# Varying an antibody interface against AccB

The starting design is an antibody Fv modeled against a patch of strands and loops on AccB, the biotin carboxyl carrier protein of acetyl-CoA carboxylase from Butyrivibrio.

Target sequence: MTNTLKDYVDAFRVLGLSELSVEDDGVKLVLKKNSSFEPVILSSNISEISEKGKEPSKEDIKSGTRVKAPLLGVFYAEVNGKIWKTGDRVQKGDILCSIEAMKMMNEVKAPCDGEILSINVKDGDLVEYDQVLFEIS

Starting design: VH: QVQLVQSGAEVKKPGASVKVSCKAFGYISGPIRIHWVRQAPGQGLEWVGWIVMLIDLDNYAQKFQGRVTMTRDTSISTAYMELSRLRSDDTAVYYCARILAGRTYMDIWGQGTMVTVSS VL: DIQMTQSPSSVSASVGDRVTIACRASESSNSDVNWYQQRPGKAPQLLIYAYDKLQSGVPSRFSGSGSGTDFTLTINSLQPEDFATYYCQQRYRGRDTFGGGTKLEIK

The predicted pose of the binder on its target:
Amino acid sequence: MTNTLKDYVDAFRVLGLSELSVEDDGVKLVLKKNSSFEPVILSSNISEISEKGKEPSKEDIKSGTRVKAPLLGVFYAEVNGKIWKTGDRVQKGDILCSIEAMKMMNEVKAPCDGEILSINVKDGDLVEYDQVLFEIS
Amino acid sequence: QVQLVQSGAEVKKPGASVKVSCKAFGYISGPIRIHWVRQAPGQGLEWVGWIVMLIDLDNYAQKFQGRVTMTRDTSISTAYMELSRLRSDDTAVYYCARILAGRTYMDIWGQGTMVTVSS
Amino acid sequence: DIQMTQSPSSVSASVGDRVTIACRASESSNSDVNWYQQRPGKAPQLLIYAYDKLQSGVPSRFSGSGSGTDFTLTINSLQPEDFATYYCQQRYRGRDTFGGGTKLEIK
């Protein structure tokens, strides 16, 4: 069940993204919007809206690795019967959750071994691109 | 200040369909999800479903699967709920409500739309 | 879908009384429990979110508590404006459910 090129282009436009990069079945799609044009964005907790004037987020430094949403969608905590909790140990590649968007489920995997320090979202929540989902030590 | 304004009351016959609109006014900060909740006369609140405004993604209560369709028109900040094959027990006030991304609660509610199903 | 069982379904009380309303979920969820107040003829309004946090403008006589599958709303020293119907709500597997409601009536 693979999204079409049109689905990705539509998502890019509807979500107001400045860049979308997708690799699927050996095909890489990169969509970009000229950054010299100021985006008209609904105000939100998308951290990048006025990023030129805001502090750069250089800092997940002291607490661990942040696992972020790869796209706008609905967060689901249970994958293959597993729901992760604060304190659980994970290995790189473990499936932590899924995000439903564009009529497909997108698995989000642990980027490293470690312990889950925090889970910053609730099951069934709408999450934004780059929103922090988990922190891993 | 954000408002949700719904379409007016409807009277329908059994077997017909109804489509209720919910228009968002005011500055909307970020992604939102519009929920639909109904309340039959003298009864409690019953969740019908939600639709995400920015992407075409929805979820419905099991009871309404196959009879409800939720759509949206982002160009006019409006969500719609259509309920088909109406029965007399679908008579209710239908509310829309918003949930901001990252939240679990409905902080802004529409005024409600009375839908009456009678022969 | 989960079931949210509220009790009592109604309660008759006097101004100044303390009232406790219970809400029990049929399944444990990793999502918040929220409480709404609905006055007659009005849309519901958010009262308490995330188990125990008061919405802006809600008097401190309201409090929420609970965990797991058992949650409560407590109203200390009832006021005339508190006579309304109260609903709990929780999300489970991407779908929401309301409790059946508790109608609080003046004695």

All structures here are models, so every effect on binding is a prediction, not a measurement. Binder residues carry H: or L: for the heavy or light chain, and unprefixed residues are the target's. Numbering runs sequentially along each chain.

The heavy chain makes mostly nonpolar contacts. H:P31 rests against L72, L126 and E128, while CDR-H2 covers L15, L72, V74, E100 and L126. In CDR-H3, H:G102 forms a backbone-to-backbone hydrogen bond with L126. The light chain supplies salt bridges, pairing L:D32 with K122, L:R91 with D125 and L:R93 with E78.

Each variant is built on and compared with the baseline, the best design so far.

## L:N30F + L:D32N

With L:N30F + L:D32N, predicted binding is reduced. In the baseline's CDR-L1, L:N30 hydrogen bonds to the D123 backbone and L:D32 pairs with K122. The variant cannot be placed reliably, so its contacts are unknown. Phenylalanine lacks the hydrogen-bonding amide and asparagine lacks the charge, and either could matter.

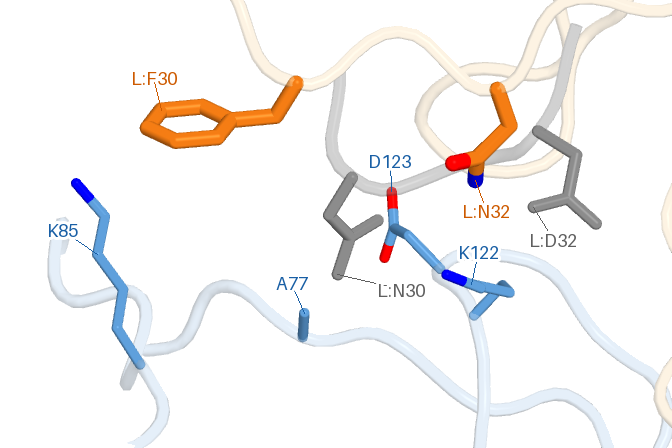
L:N30F + L:D32N overlaid on the baseline pose, with old side chains gray, new ones orange, and target residues A77, K85, K122 and D123 blue. In every panel, a dashed line is a polar contact in that particular model; a bond that most other predictions lack is treated as absent in the text.

## H:G102Q + L:N30S

H:G102Q + L:N30S ranks worse. The original residues hydrogen bond to the backbones of L126 and D123, respectively, and the variant finds no dependable pose. Glycine may let CDR-H3 approach the target strand closely, although shortening the side chain at L:30 could also be responsible.

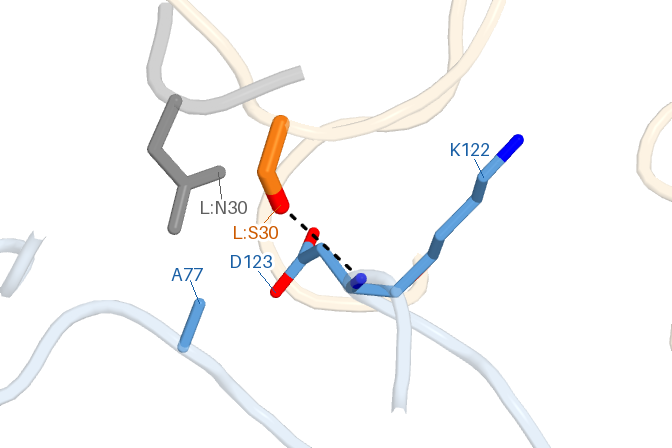
L:N30S beside A77, K122 and D123.

## L:D32Y + L:R91E

L:D32Y + L:R91E is predicted to be deleterious. It removes the charged partners of K122 and D125, and no trustworthy arrangement emerges. Glutamate might also be repelled by D125, but the two changes cannot be judged separately.

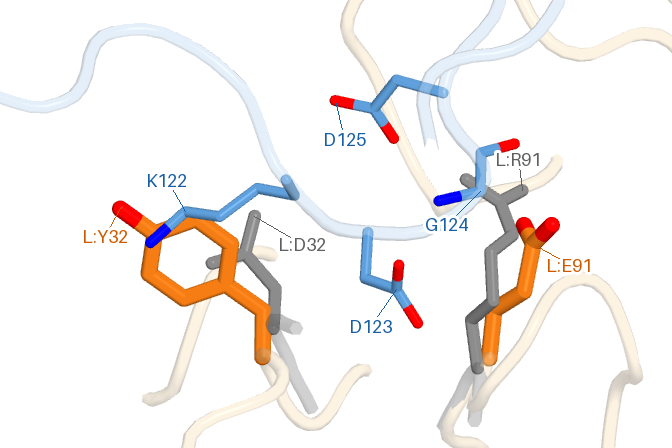
L:D32Y + L:R91E on the baseline pose, with K122, D123, G124 and D125.

## H:I32Y + H:T104S

H:I32Y + H:T104S brings a predicted gain and becomes the baseline. Tyrosine in CDR-H1 only grazes L126, as isoleucine does, and serine in CDR-H3 gives up threonine's contact with K122. Elsewhere, H:R33 settles against L126 while L:N30 loses its hydrogen bond to D123. This mixed exchange does not clearly explain the gain.

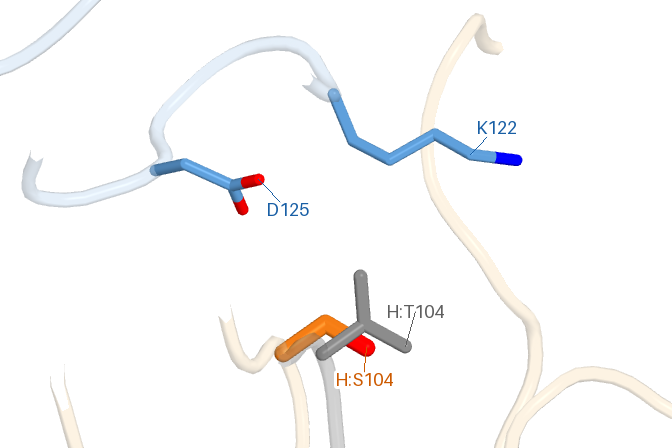
H:T104S near K122 and D125.

## H:D56S + L:R93D

H:D56S + L:R93D produces a large predicted loss. In the baseline, H:D56 merely brushes K103, whereas L:R93 in CDR-L3 forms a salt bridge with E78 and a backbone hydrogen bond to D123. The variant has no reliable pose. Reversing the charge opposite E78 is the likelier cause, though this pair does not isolate it.

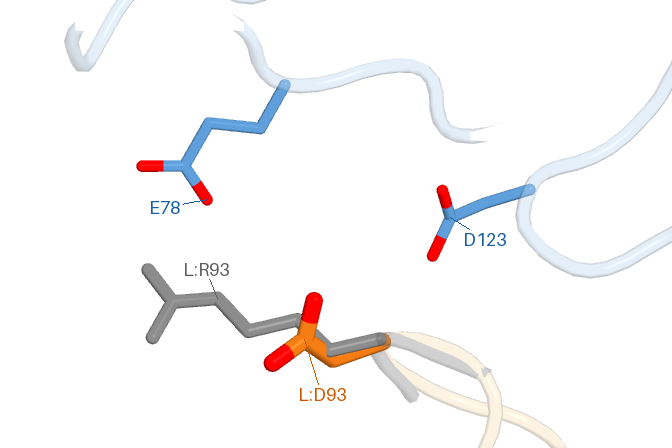
L:R93D superimposed on the baseline pose, with E78 and D123.

## H:L54Q

Predicted binding is improved by H:L54Q, which is carried forward. In the current baseline, this CDR-H2 leucine lies against V14 and L72, while glutamine only skims L72. The gain belongs to this change alone, yet reduced contact does not explain it. Perhaps a polar side chain suits a partly exposed position.

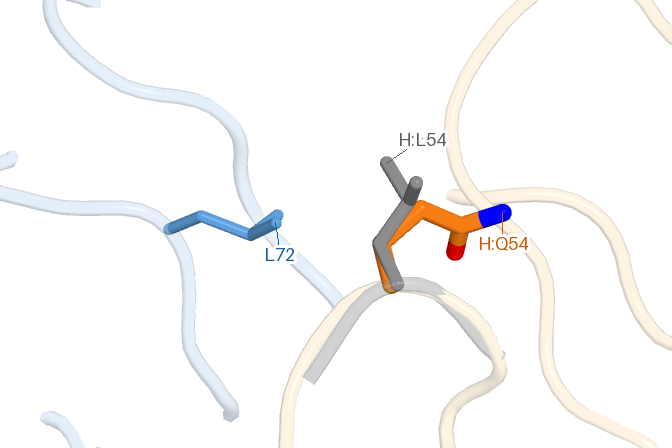
H:L54Q next to L72, with the previous binder laid onto the new pose.

## H:I99T + H:R103H

H:I99T + H:R103H is predicted to be roughly neutral, so the baseline stays. Neither residue at H:99 holds a steady target contact, and histidine at H:103 brushes D125 just as arginine does. Although the pose shifts, both CDR-H3 side chains remain peripheral to the interface.

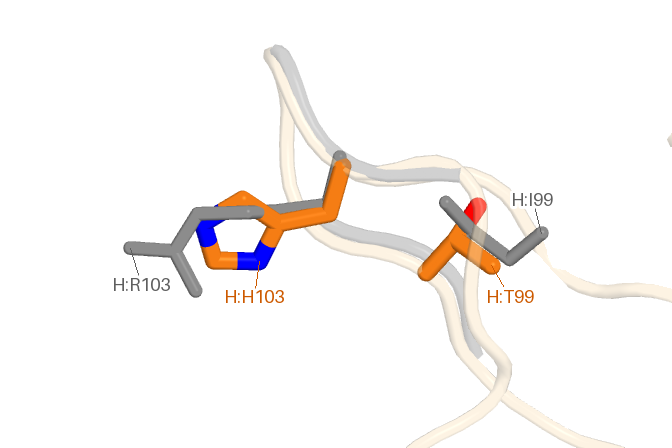
H:I99T + H:R103H, with the previous binder laid onto the new pose and no target residue near enough to draw.

## H:P31W + H:I55Q

H:P31W + H:I55Q ranks far worse. Proline touches L72, L126 and E128, but tryptophan keeps only L72. At H:55, packing against L72 gives way to a hydrogen bond with the M102 backbone. The binder shifts, and L:N30 regains its bond to D123. These hydrogen bonds apparently fail to compensate for the disturbed packing.

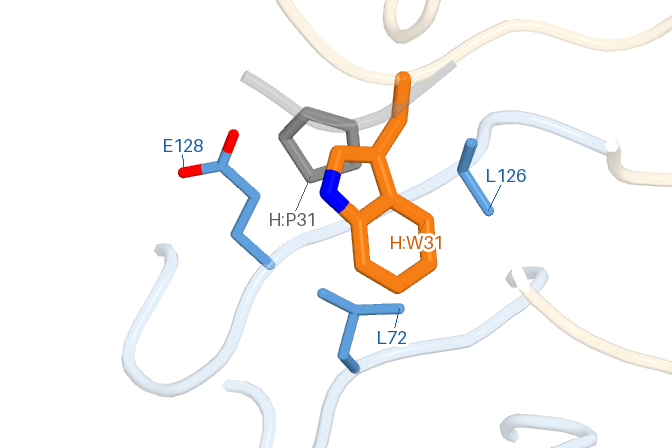
H:P31W with L72, L126 and E128.

## H:R33M + H:R103K

H:R33M + H:R103K is computed to be favorable, and both changes join the baseline. Methionine gives up arginine's hydrogen bond to the G124 backbone but stays against L126, while H:103 remains in marginal contact with D125. Nearby, H:A101 now reaches E128 and H:S104 hydrogen bonds to D125. A nonpolar neighbor may suit L126 better, though neither change can take sole credit.

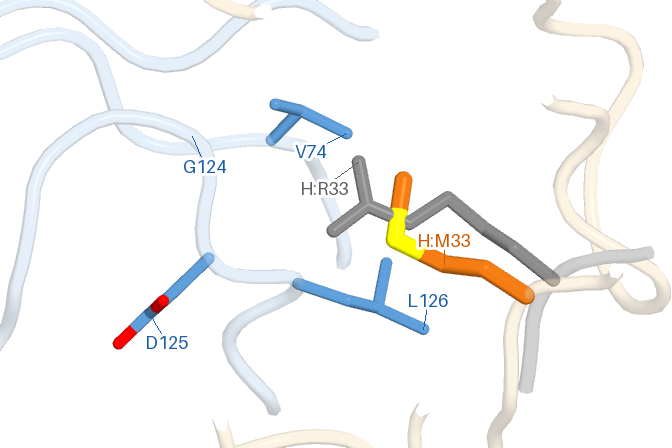
H:R33M among V74, G124, D125 and L126.

## H:N59Q

H:N59Q leaves predicted binding essentially unchanged and is not kept. Both amides make only glancing contact with Y76, so the extra length seems to add nothing at this CDR-H2 position.

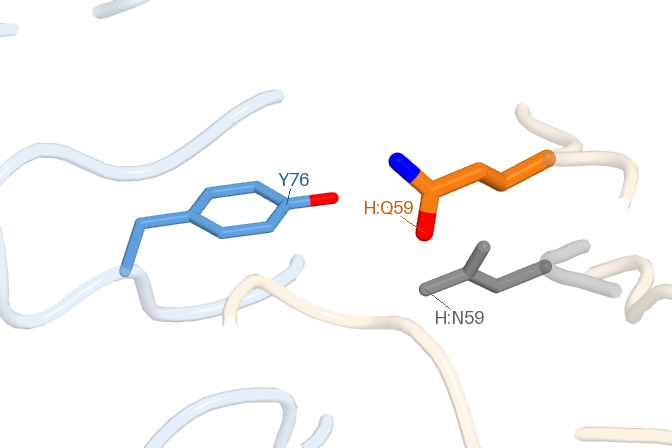
H:N59Q beside Y76.

## L:R93D

On its own, L:R93D sharply reduces predicted binding. The baseline's links to E78 and D123 give way to a complex that cannot be modeled confidently. This change is therefore sufficient for a large loss without H:D56S, plausibly because attraction to E78 turns into repulsion.

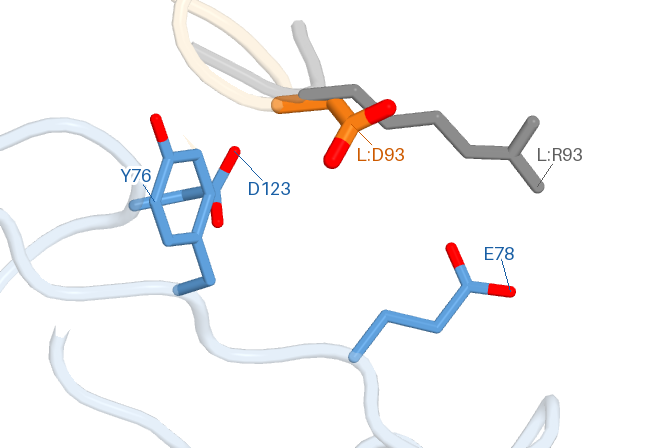
L:R93D placed on the baseline pose, near Y76, E78 and D123.

## H:I55M + L:R91P

H:I55M + L:R91P is computed to be strongly unfavorable. In the baseline, H:I55 leans on L72, while L:R91 lies against G124, hydrogen bonds to its backbone and pairs with D125. The variant's placement is uncertain. Proline cannot reproduce those polar interactions and may distort CDR-L3, though methionine could contribute too.

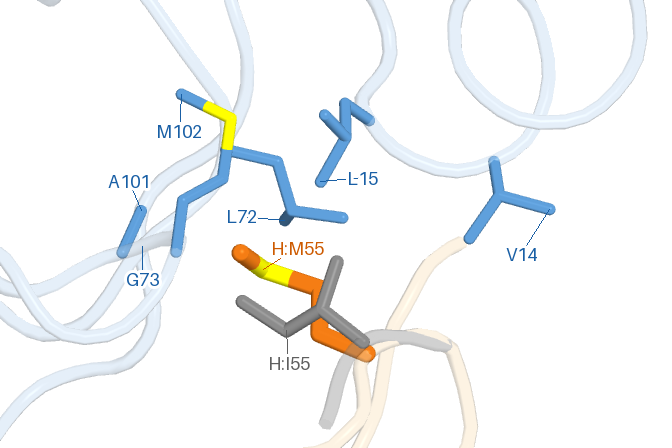
H:I55M overlaid on the baseline pose, with target residues including V14, L15, L72 and M102.

## H:Y32K + H:A101G

A large predicted loss follows H:Y32K + H:A101G. Lysine grazes L126 much as tyrosine does, but glycine trades alanine's packing against L126 and E128 for a faint touch on L126. The pose moves, H:M33 picks up V74, and H:S104 loses its bond to D125. The alanine methyl may help seat CDR-H3, although the new charge at H:32 is another possible cause.

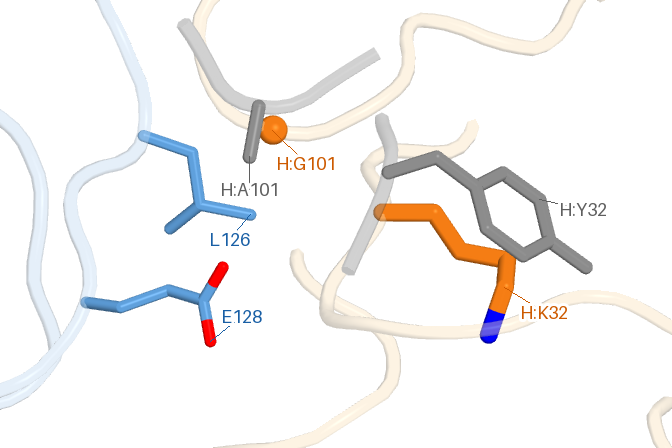
H:Y32K + H:A101G with L126 and E128.

## H:P31L + H:K103N

H:P31L + H:K103N ranks much worse. Leucine keeps proline's current contacts with L72 and E128 and adds L126, while asparagine still skims D125. As the binder shifts, L:N30 engages D123 again, but H:A101 loses E128 and H:S104 loses its bond to D125. Proline's compact, rigid ring may matter more than extra contact, which would also fit the tryptophan variant.

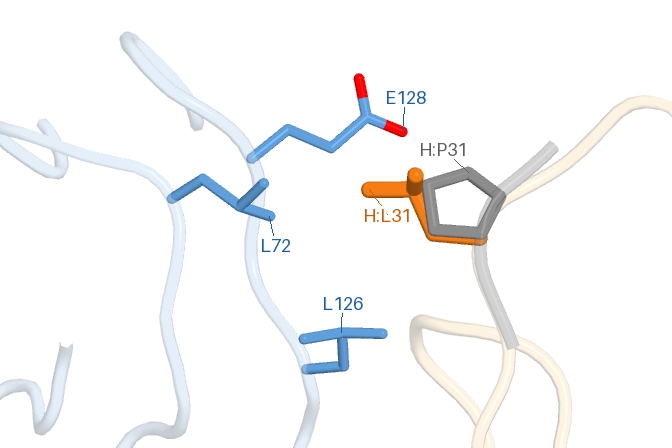
H:P31L near L72, L126 and E128, with the previous binder laid onto the new pose.

## H:K103Y + L:S31H

H:K103Y + L:S31H is predicted to be highly deleterious. Contact between H:103 and D125 stays slight, and L:31 goes from brushing K122 and D123 to brushing only D123. The pose shifts, and H:I55 meets the target's A101. These modest differences do not account for so large a loss.

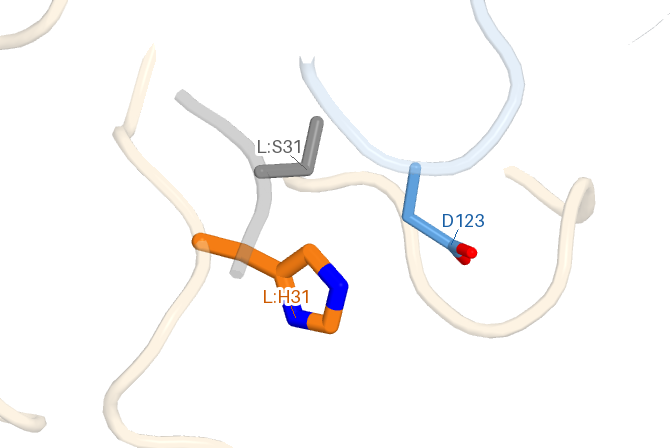
L:S31H beside D123, with the previous binder laid onto the new pose.

## H:N59F + L:R91K

Predicted binding is greatly reduced by H:N59F + L:R91K. Phenylalanine loses asparagine's light touch on Y76, lysine preserves arginine's interactions with G124 and D125, and H:I55 gains contact with the target's A101. The contacts leave this result unexplained, so even the conservative lysine cannot be assumed harmless.

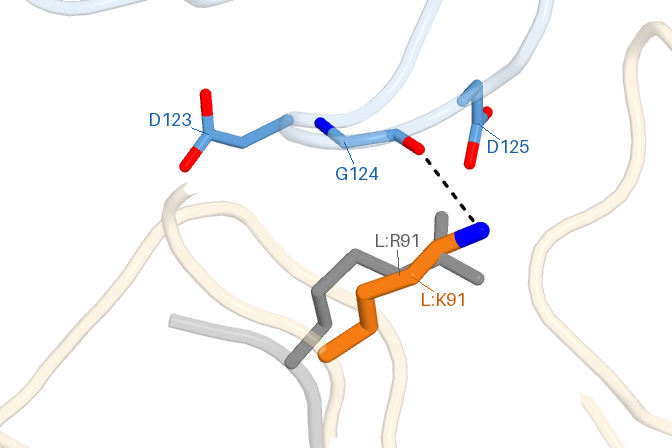
L:R91K with D123, G124 and D125.

## The final design: H:I32Y + H:R33M + H:L54Q + H:R103K + H:T104S

The best design of the series combines these heavy-chain changes with the original light chain. It ranks far better than the start, and its interface is predicted with confidence.

Final sequence: VH: QVQLVQSGAEVKKPGASVKVSCKAFGYISGPYMIHWVRQAPGQGLEWVGWIVMQIDLDNYAQKFQGRVTMTRDTSISTAYMELSRLRSDDTAVYYCARILAGKSYMDIWGQGTMVTVSS VL: DIQMTQSPSSVSASVGDRVTIACRASESSNSDVNWYQQRPGKAPQLLIYAYDKLQSGVPSRFSGSGSGTDFTLTINSLQPEDFATYYCQQRYRGRDTFGGGTKLEIK

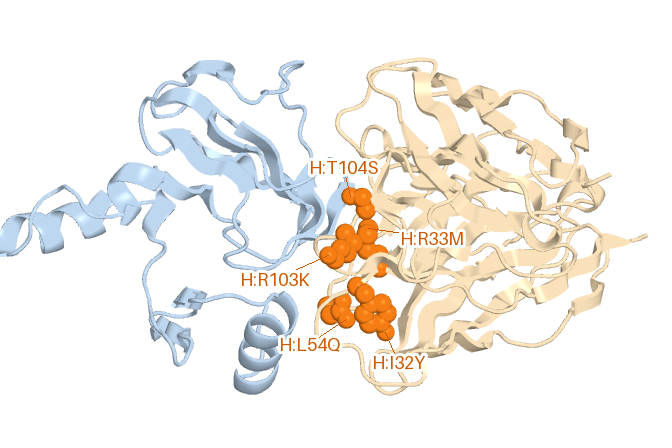
The whole final complex, with the target pale blue, the binder pale orange, and side chains that differ from the start as orange spheres.

## What this target wants from a binder

The predictions favor nonpolar packing across L72, V74 and L126. H:P31 and H:I55 cover L72, H:W50 and H:L57 cover V74, and H:M33, H:V52 and H:A101 meet L126. Small CDR-H3 residues appear to suit the target strand, with H:G102 bonding to the L126 backbone and H:S104 to D125. At the margin, H:54 does better with glutamine than leucine.

On the light chain, the models favor complementary charges: aspartate at L:32 for K122, arginine at L:91 for G124 and D125, and arginine at L:93 for E78.

The clearest thing to avoid is aspartate at L:93. Paired changes also argue, less directly, against larger residues at H:31, glycine at H:101, glutamine at H:102, and replacing L:D32 or L:R91. Added contacts alone are a poor guide, since several variants gain them while predicted binding falls.